# Designing a Minibinder Against Mogibacterium Methylated-DNA–Protein-Cysteine Methyltransferase

The target, methylated-DNA–protein-cysteine methyltransferase from Mogibacterium: METVIYDTGIIGKLKIKGNQKEIREIAFLRDPFPSVFFEGSGLSAVEGPAYTRNNLNCAEVAPVLKKACRQIQEYLEEEREEFTFPIRMEGTRFQEEVWCAMLDIPYGETRTYREIAEAAGSPKAWRAVGIAANHNRLPLVIPCHRVIGSRGRLTGYNGGLDIKEKLLTIESHRTMQKQLEE

The starting binder, a 67-residue minibinder: QSMADRLRRVMRRVYYAYRRVLGEEAPPSVRAFLFDGADDDEADDEEEDFFLELLDFAIANGMDLSQ

Backbone model:
């Protein structure tokens, strides 16, 4: 199991974990919010130097990790809509059903929590979908940022609402640019 | 225990912290779900918004949402 810290710029640093075969975790590295109820919240130490697209090829990590970083950068620069690097998701049966339903949300589209619950085969479990989305260990690839409240509320995102908003704006902007070029 | 009961347990913890910090009460339907065992299949948008606000609060404060 290897780890890369990748500095995307616009959404900050990512911690990307995988082995030689597949990516298993993507995490946003952010300053923690102070705990208003619990003391002691803090950012864990950053593990090693951060790479950018300029020095990623020099990183001594498995090719699948470099591929993931390159594709994430391409996505953020509106050059890619889908990821092709292998992933491994692991969760409860319910979590995996929810994450698979999210994977079916097309680029540039959104779904409500209730719509995801229905697609996952548990139409009455929309509250639990919110919790399952929070446990998504592969954001960006499993597109939990595309799940929103029925009135368009952006919520429940591990990277924070500012990142969720940026990702939706990226996808909307590329979709509009493609329409103008037609 | 059912998935709903586990969810209630987690979200009660979140709601108590939320109320202590923000001083705001949940809508009656949210309180019925959390405390009275209601299994309301059809939540209105206001109930959904409050539930999602609790999730935002929990995430912002690093609260454990697992079991």
């Amino acid at each position: 199991m290897e780890t890369v810290i990748y500095d995307t710029g616009i959404i900050g640093k990512l911690k990307i974990k995988g082995n030689q075969k597949e990516i298993r975790e993507i995490a946003f590295l952010r300053d923690p919010f102070p705990s208003v109820f619990f003391e002691g919240s803090g950012l864990s130490a950053v593990e090693g130097p951060a790479y950018t697209r300029n020095n990623l090829n020099c990183a001594e990590v498995a090719p699948v990790l470099k591929k993931a970083c390159r594709q994430i950068q391409e996505y953020l620069e509106e050059e890619r809509e889908e990821f092709t690097f292998p992933i491994r998701m692991e969760g409860t049966r319910f979590q995996e059903e929810v994450w698979c339903a999210m994977l079916d949300i097309p680029y540039g589209e959104t779904r409500t929590y209730r719509e995801i619950a229905e697609a996952a085969g548990s139409p009455k479990a929309w509250r639990a979908v919110g919790i399952a989305a929070n446990h998504n260990r592969l954001p960006l690839v499993i597109p939990c940022h595309r799940v929103i409240g029925s009135r368009g509320r952006l919520t429940g995102y591990n990277g924070g609402l500012d990142i969720k908003e940026k990702l939706l704006t990226i996808e909307s902007h590329r979709t509009m640019q493609k329409q103008l070029e037609e | 225990q059912s998935m709903a009961d586990r969810l209630r347990r987690v979200m009660r913890r979140v709601y108590y912290a939320y109320r202590r910090v923000l001083g705001e009460e949940a809508p009656p339907s949210v309180r019925a779900f959390l405390f009275d065992g209601a299994d309301d299949d059809e939540a209105d948008d206001e109930e959904e918004d409050f539930f999602l606000e609790l999730l935002d609060f929990a995430i912002a404060n690093g609260m454990d949402l697992s079991q």

Enzymes of this family repair alkylated DNA by moving the alkyl group onto one of their own cysteines. Every structure and binding outcome below is computed, not measured, so treat each one as a plausible prediction.

The site on the target mixes grease and positive charge. A helix offers Trp126, Arg127, Ala128, Gly130, Ile131 and Asn134, with Phe94 nearby. Around it lie Lys124, Arg114, and a loop running from Gly149 to Gly156 that carries Arg151 and Arg153.

The starting binder meets this surface mainly with its third helix. There, Glu48 pairs with target Arg114 and hydrogen-bonds to Ser150, Asp49 pairs with Arg151, and Asp56 pairs with Arg153. Binder residues Phe51, Leu55 and Ile59 supply hydrophobic contact, while Met3 and Leu7 add more from the first helix. Each mutant below is compared with the template, meaning the best design so far.

## Trial 1: D40E

The predicted effect of D40E on binding is neutral. Asp40 sits in a binder loop, where it only grazes target Arg127. Glu40 keeps the negative charge, and its backbone now hydrogen-bonds to Arg127. Since the charge is unchanged, a small effect is perhaps unsurprising. The template stays as it was.

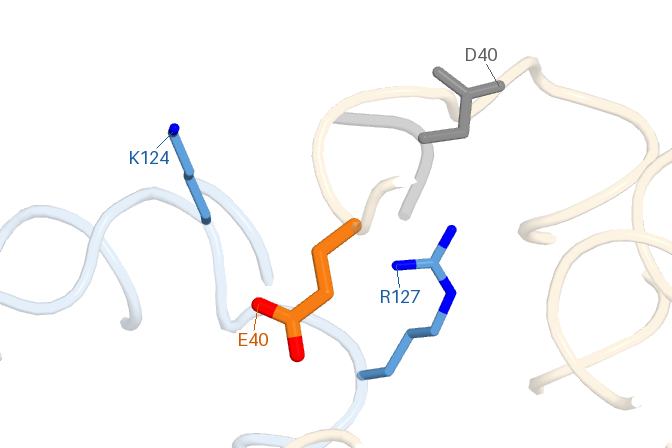
D40E in close-up, with the old side chain in gray, the new one in orange, and target residues Lys124 and Arg127 in blue. Throughout, dashed lines are the polar contacts of just the one model drawn; the text goes by what most predictions agree on, which may be fewer bonds.

## Trial 2: F33E + D56E

Should the binder carry F33E + D56E, its affinity for the target is predicted to fall. On the second helix, Phe33 rests against target Arg127; Glu33 keeps that contact and adds a salt bridge. On the third helix, Asp56 pairs with Arg153 and hydrogen-bonds to Thr155 and the backbone of Gly156. Glu56 loses all of this and touches Leu161 instead. The longer acid probably fits this spot less well, though the two mutations are not separated. The template is kept.

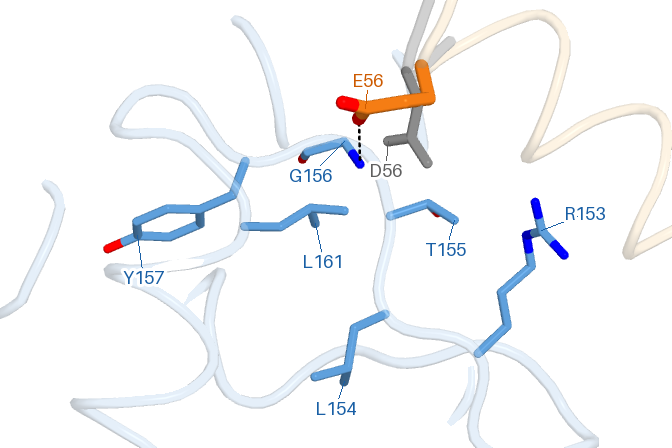
D56E in close-up, near target residues Arg153, Thr155, Gly156 and Leu161.

## Trial 3: L55Y + D56I

Taken together, L55Y + D56I appears, in the predictions, to disfavor binding strongly. In the template, Leu55 lies against target Gly130, and Asp56 holds its salt bridge to Arg153 and its hydrogen bonds to Thr155 and Gly156. The mutant's interface is not modelled reliably enough to list new contacts. Isoleucine has no charge to offer Arg153, which may account for part of the loss, but tyrosine's share is unknown. Neither mutation is carried forward.

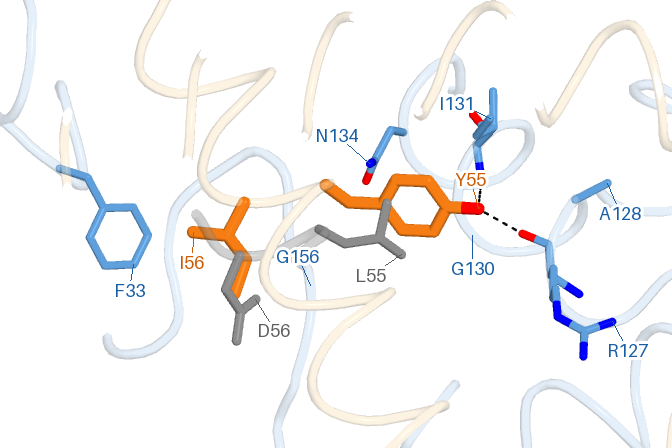
L55Y and D56I in close-up, with target residues including Gly130, Ile131, Asn134 and Gly156.

## Trial 4: F33D + D49Y

For the variant F33D + D49Y, the predicted verdict is strongly destabilizing for binding. Asp33 swaps Phe33's packing on target Arg127 for a salt bridge to the same residue. On the third helix, Asp49 gives up its salt bridge with Arg151, and Tyr49 leans on Arg153 instead. The binder's Asp45 picks up a salt bridge to Arg151, yet the mutant still falls well short. Losing an acid from an arginine-rich patch is a likely factor, although the pair is tested only together. The template does not change.

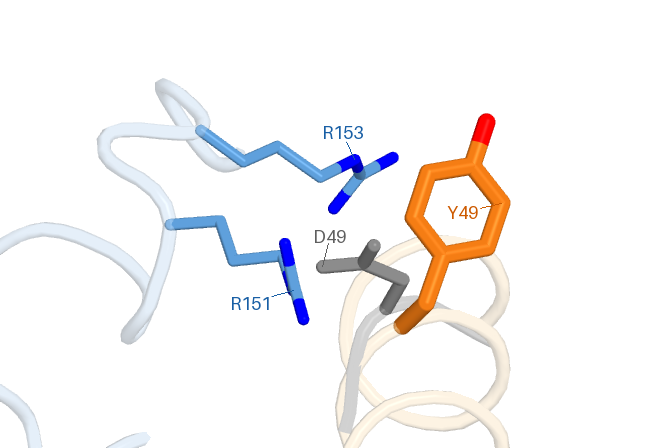
D49Y in close-up, beside target residues Arg151 and Arg153.

## Trial 5: Q1E + F51W

In simulations of the complex, the Q1E + F51W variant is predicted to bind more favorably than the template. Residue 1 has no steady contact with the target before or after the change. Phe51, on the third helix, packs against target Trp126 and Arg127. Trp51 keeps both contacts and adds a side-chain hydrogen bond to the backbone of Arg127. Tryptophan is aromatic like phenylalanine but can also hydrogen-bond, which plausibly helps here. Both mutations join the template.

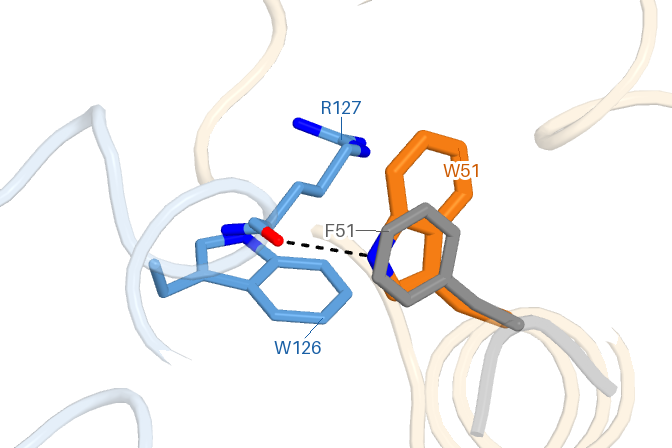
F51W in close-up, against target residues Trp126 and Arg127.

## Trial 6: Q67V

The effect of Q67V on binding is predicted to be neutral. Gln67, at the binder's C-terminal end, makes no steady contact with the target. Val67 reaches target Ile131, a sensible pairing of two hydrophobic side chains, but the added contact brings no clear predicted gain. The template keeps Gln67.

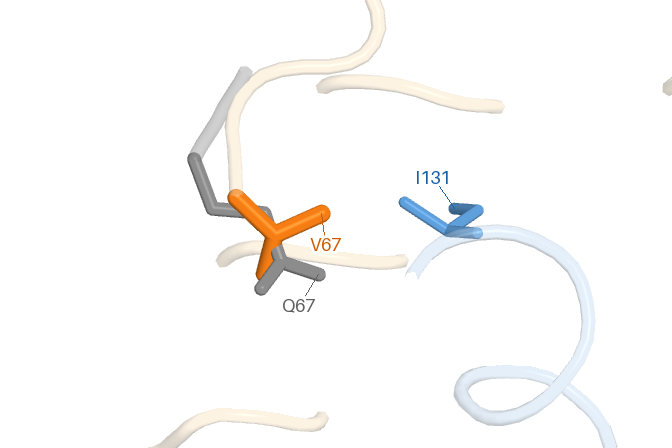
Q67V in close-up, with target residue Ile131.

## Trial 7: D40E + E47R

Should the binder carry D40E + E47R, its affinity for the target is predicted to fall sharply. Glu40 makes only light contact with target Lys124, Trp126 and Arg127. Glu47, on the third helix, packs on Trp126 and forms a salt bridge with Arg127; Arg47 merely brushes Arg127. Placing one positive charge beside another is a likely problem, and D40E was neutral alone on the earlier template. The binder's Ala43 also loses its backbone hydrogen bond to Arg114. Both mutations are dropped.

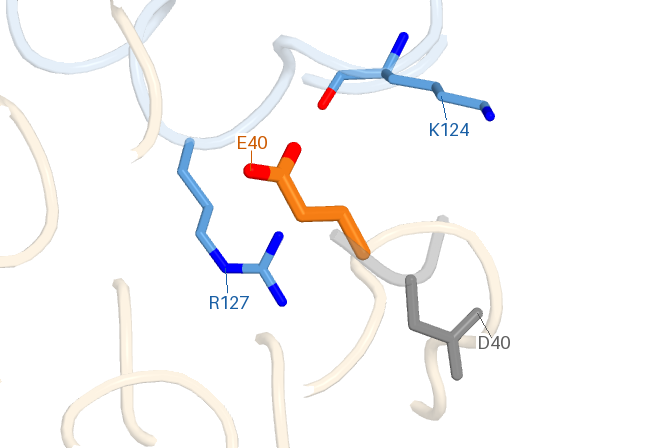
D40E in close-up, near target residues Lys124 and Arg127.

## Trial 8: D45Y + I59Y + S66Y

Taken together, D45Y + I59Y + S66Y appears, in the predictions, to disfavor binding. Tyr45 still packs on target Arg151 and adds Ser150. Tyr66 gains contacts with Gln95, Ile131 and His135, including a hydrogen bond to Gln95. Tyr59, however, trades Ile59's contact with Gly156 for one with Phe37, while keeping Asn134. The binder's Leu7 and Met11 also lose touch with Ile131. Tyrosine's bulk may suit position 59 poorly, but three simultaneous changes leave the cause open. The template stands.

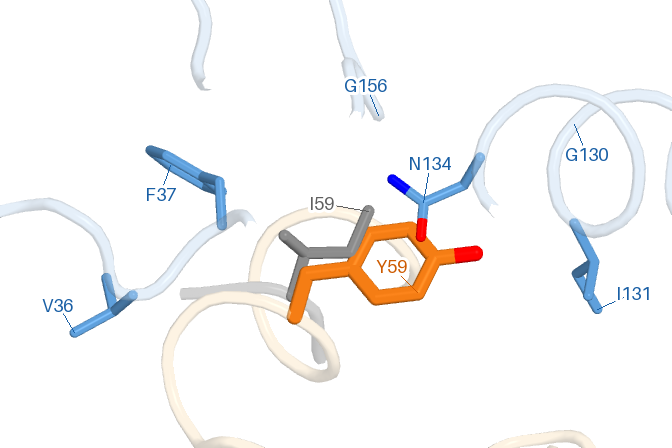
I59Y in close-up, with target residues including Phe37, Asn134 and Gly156.

## Trial 9: L7V + V30T

For the variant L7V + V30T, the predicted verdict is stabilizing for binding. On the first helix, Leu7 touches target Arg127, Ala128 and Ile131; Val7 keeps the last two and releases Arg127. Thr30, on the second helix, just grazes Arg127, where Val30 had no steady contact. Elsewhere, the binder's Met3 regains Ala128, while Glu47 loses its salt bridge to Arg127. The smaller valine may simply fit better against Ala128 and Ile131, though V30T could contribute. Both mutations enter the template.

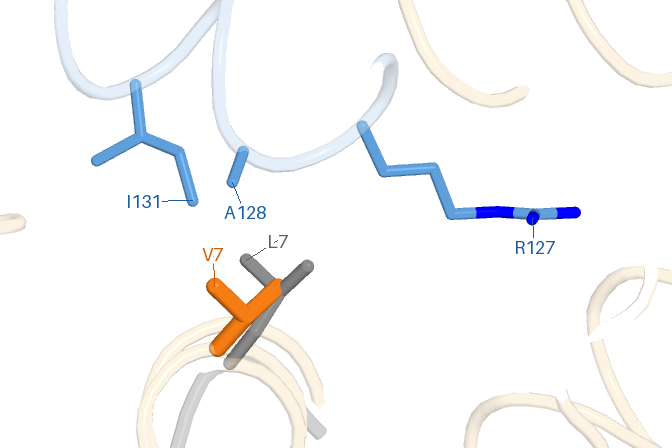
L7V in close-up, against target residues Arg127, Ala128 and Ile131.

## Trial 10: E48L + D49S + E53L

In simulations of the complex, the E48L + D49S + E53L variant is predicted to bind far less favorably than the template. Glu48 normally packs on target Trp126, Gly149 and Ser150 and hydrogen-bonds to Ser150. Asp49 pairs with Arg151, and Glu53 lies close to Arg153. The mutant's own contacts cannot be read with confidence. Still, it removes three acids from a surface rich in arginine, a reasonable suspect for the loss. None of the three is kept.

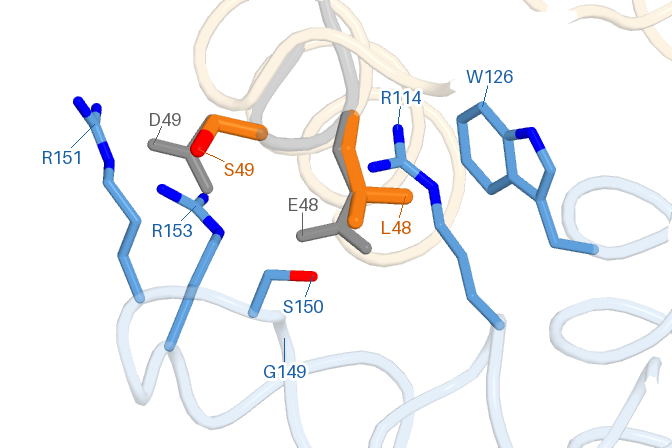
E48L and D49S laid onto the earlier design's pose, near target residues Arg114, Ser150, Arg151 and Arg153.

## Trial 11: E48V + E53D

The effect of E48V + E53D on binding is predicted to be strongly detrimental. Val48 still packs on target Trp126 but loses Gly149, Ser150 and both hydrogen bonds to Ser150. Asp53 meanwhile gains a salt bridge with Arg153, and the binder's Glu47 recovers one with Arg127. These gains do not rescue the mutant. Valine's side chain cannot hydrogen-bond, so the lost Ser150 link is a likely cause. The template retains Glu48 and Glu53.

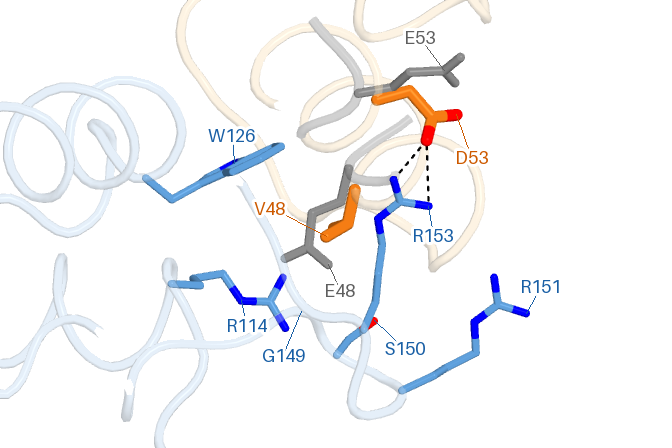
E48V and E53D in close-up, with target residues including Trp126, Gly149, Ser150 and Arg153.

## Trial 12: D44Q + E46A

Should the binder carry D44Q + E46A, its affinity for the target is predicted to hold steady. Asp44, in a loop, grazes target Arg114; Gln44 forms a backbone hydrogen bond to it. Residue 46 lightly touches Arg151 as either glutamate or alanine. The binder's Asp41 loses its packing on Lys124. With such light contacts at both positions, a small effect is plausible. The template is unchanged.

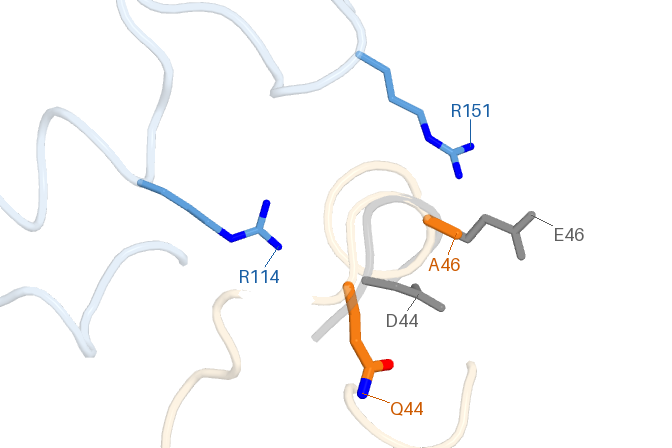
D44Q and E46A in close-up, near target residues Arg114 and Arg151.

## Trial 13: A4L

Taken on its own, A4L appears, in the predictions, to favor binding. Ala4, on the first helix, has no steady contact with the target, whereas Leu4 packs on target Ala125. The binder's Ser29 also gains a hydrogen bond to Arg127, and Asp49 adds contact with Arg153. A larger hydrophobic side chain probably helps by reaching a surface that alanine leaves untouched. Leu4 joins the template.

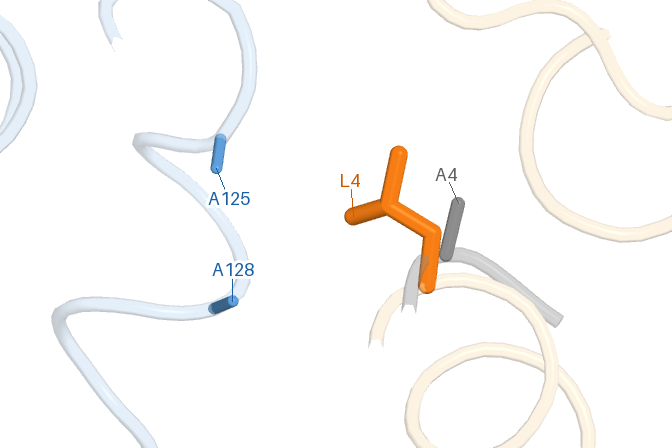
A4L in close-up, with target residues Ala125 and Ala128.

## Trial 14: L22Y

For the variant L22Y, the predicted verdict is neutral for binding. Residue 22 lies on the first helix and has no steady contact with the target as leucine or tyrosine. The one recorded shift is elsewhere, where the binder's Asp49 loses its packing on Arg153. A position this remote from the target offers little direct leverage. Leu22 remains.

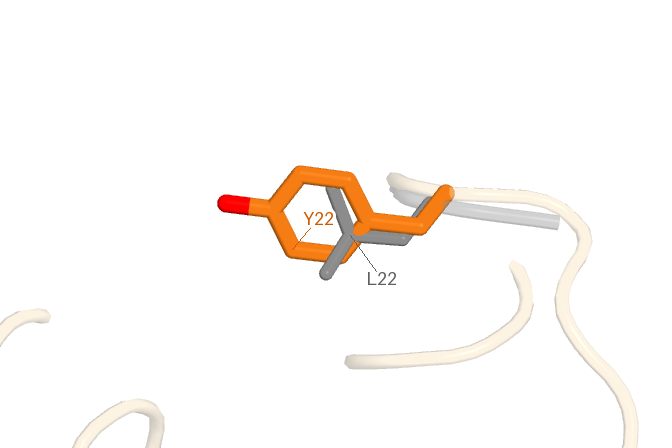
L22Y in close-up, with no target residue near enough to draw.

## Trial 15: V7L + T30V

In simulations of the complex, the V7L + T30V variant is predicted to bind less favorably than the template. This mutant restores the starting residues at both positions. Leu7 contacts target Arg127 and Ala128 but loses Ile131, and Val30 no longer grazes Arg127. Three binder acids, Asp39, Asp45 and Glu47, gain salt bridges, yet the prediction still worsens. The result agrees with Trial 9, and valine's smaller size may again be the better fit, but the two positions remain unseparated. The template keeps Val7 and Thr30.

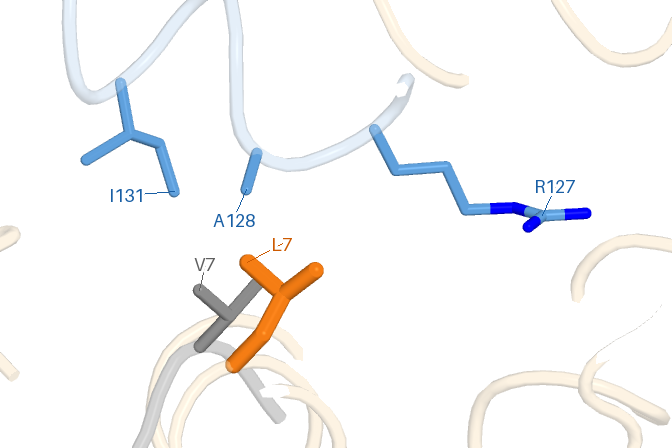
V7L in close-up, against target residues Arg127, Ala128 and Ile131.

## Trial 16: L4N + E24V + Q67V

The effect of L4N + E24V + Q67V on binding is predicted to be favorable. Asn4 gives up Leu4's packing on target Ala125, and its side chain hydrogen-bonds to the backbone of Lys124. Val24 has no steady contact with the target, and Val67 packs on Ile131. Asparagine's polar side chain offers a hydrogen bond that leucine cannot, which may help. Q67V was neutral alone on an earlier template, but the three are not separated here. All three are carried forward.

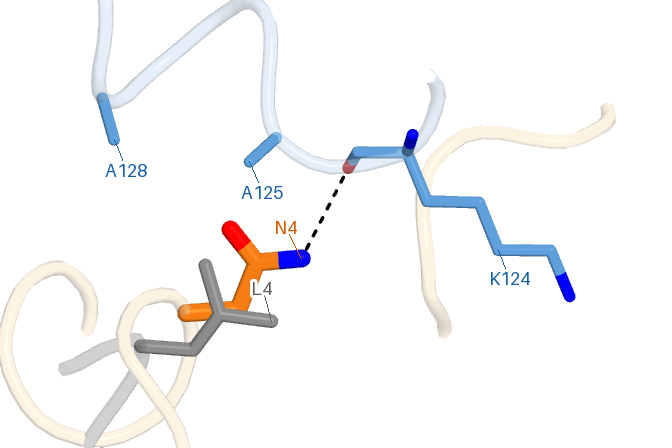
L4N in close-up, with target residues Lys124, Ala125 and Ala128.

## Trial 17: S29Q + I59H

Should the binder carry S29Q + I59H, its affinity for the target is predicted to fall. Residue 29 only skims target Arg127 as serine or glutamine. Ile59 packs on Asn134 and Gly156, while His59 makes just glancing contact with Asn134, Tyr157 and Asn158. The binder's Val67 also loses Ile131. Replacing a hydrophobic side chain with a more polar one probably weakens this packing. Neither mutation is kept.

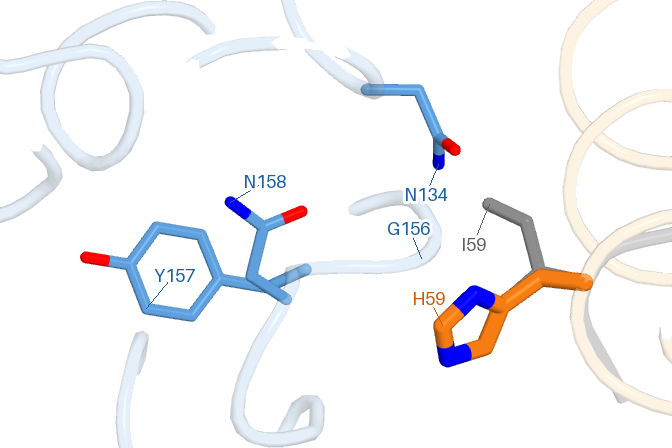
I59H in close-up, near target residues Asn134, Gly156, Tyr157 and Asn158.

## The final design

The best design is therefore the mutant from Trial 16, predicted to bind far better than the start. It carries Q1E + A4N + L7V + E24V + V30T + F51W + Q67V.

The final binder: ESMNDRVRRVMRRVYYAYRRVLGVEAPPSTRAFLFDGADDDEADDEEEDFWLELLDFAIANGMDLSV

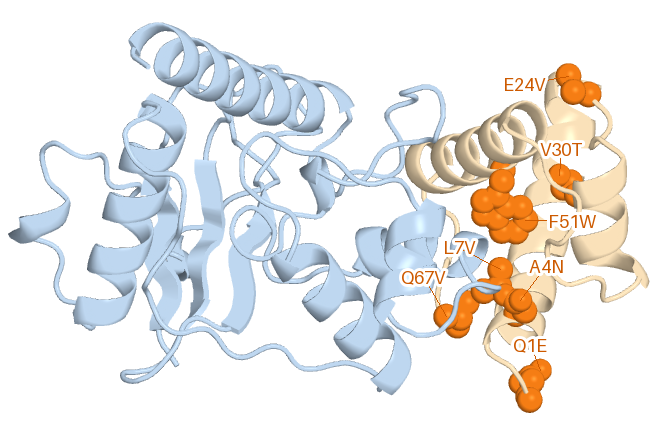
The whole final complex, with the target in pale blue, the binder in pale orange, and side chains that differ from the start as orange spheres.

## What this target wants from a binder

The predictions favor a third helix that sets acids against the target's arginines. Glu48 is the clearest case: both mutants that replace it with a hydrophobic residue fall far behind, even when a neighboring salt bridge is gained. Keep aspartate at 49 and 56 too. Every change tried there loses ground, although always alongside other mutations. At 47, avoid a positive charge facing target Arg127.

Between those acids, the helix needs hydrophobic surface. Tryptophan at 51 looks best against Trp126 and Arg127, and its partner mutation touches nothing. Isoleucine at 59 outperforms tyrosine and histidine in combined mutants, and leucine at 55 is the safer choice on limited evidence. On the second helix, Phe33 is worth keeping, since both acidic replacements come with losses, even while forming salt bridges to Arg127.

The first helix favors a small hydrophobic residue at 7, with valine ahead of leucine in both directions, though always paired with a change at 30. Position 4 rewards reaching the target: leucine helps alone, and asparagine appears in the better combination that follows. Valine at 67 is acceptable, with no clear benefit of its own. Positions 22, 40, 44 and 46 tolerate the changes tried, so they offer freedom but little predicted gain.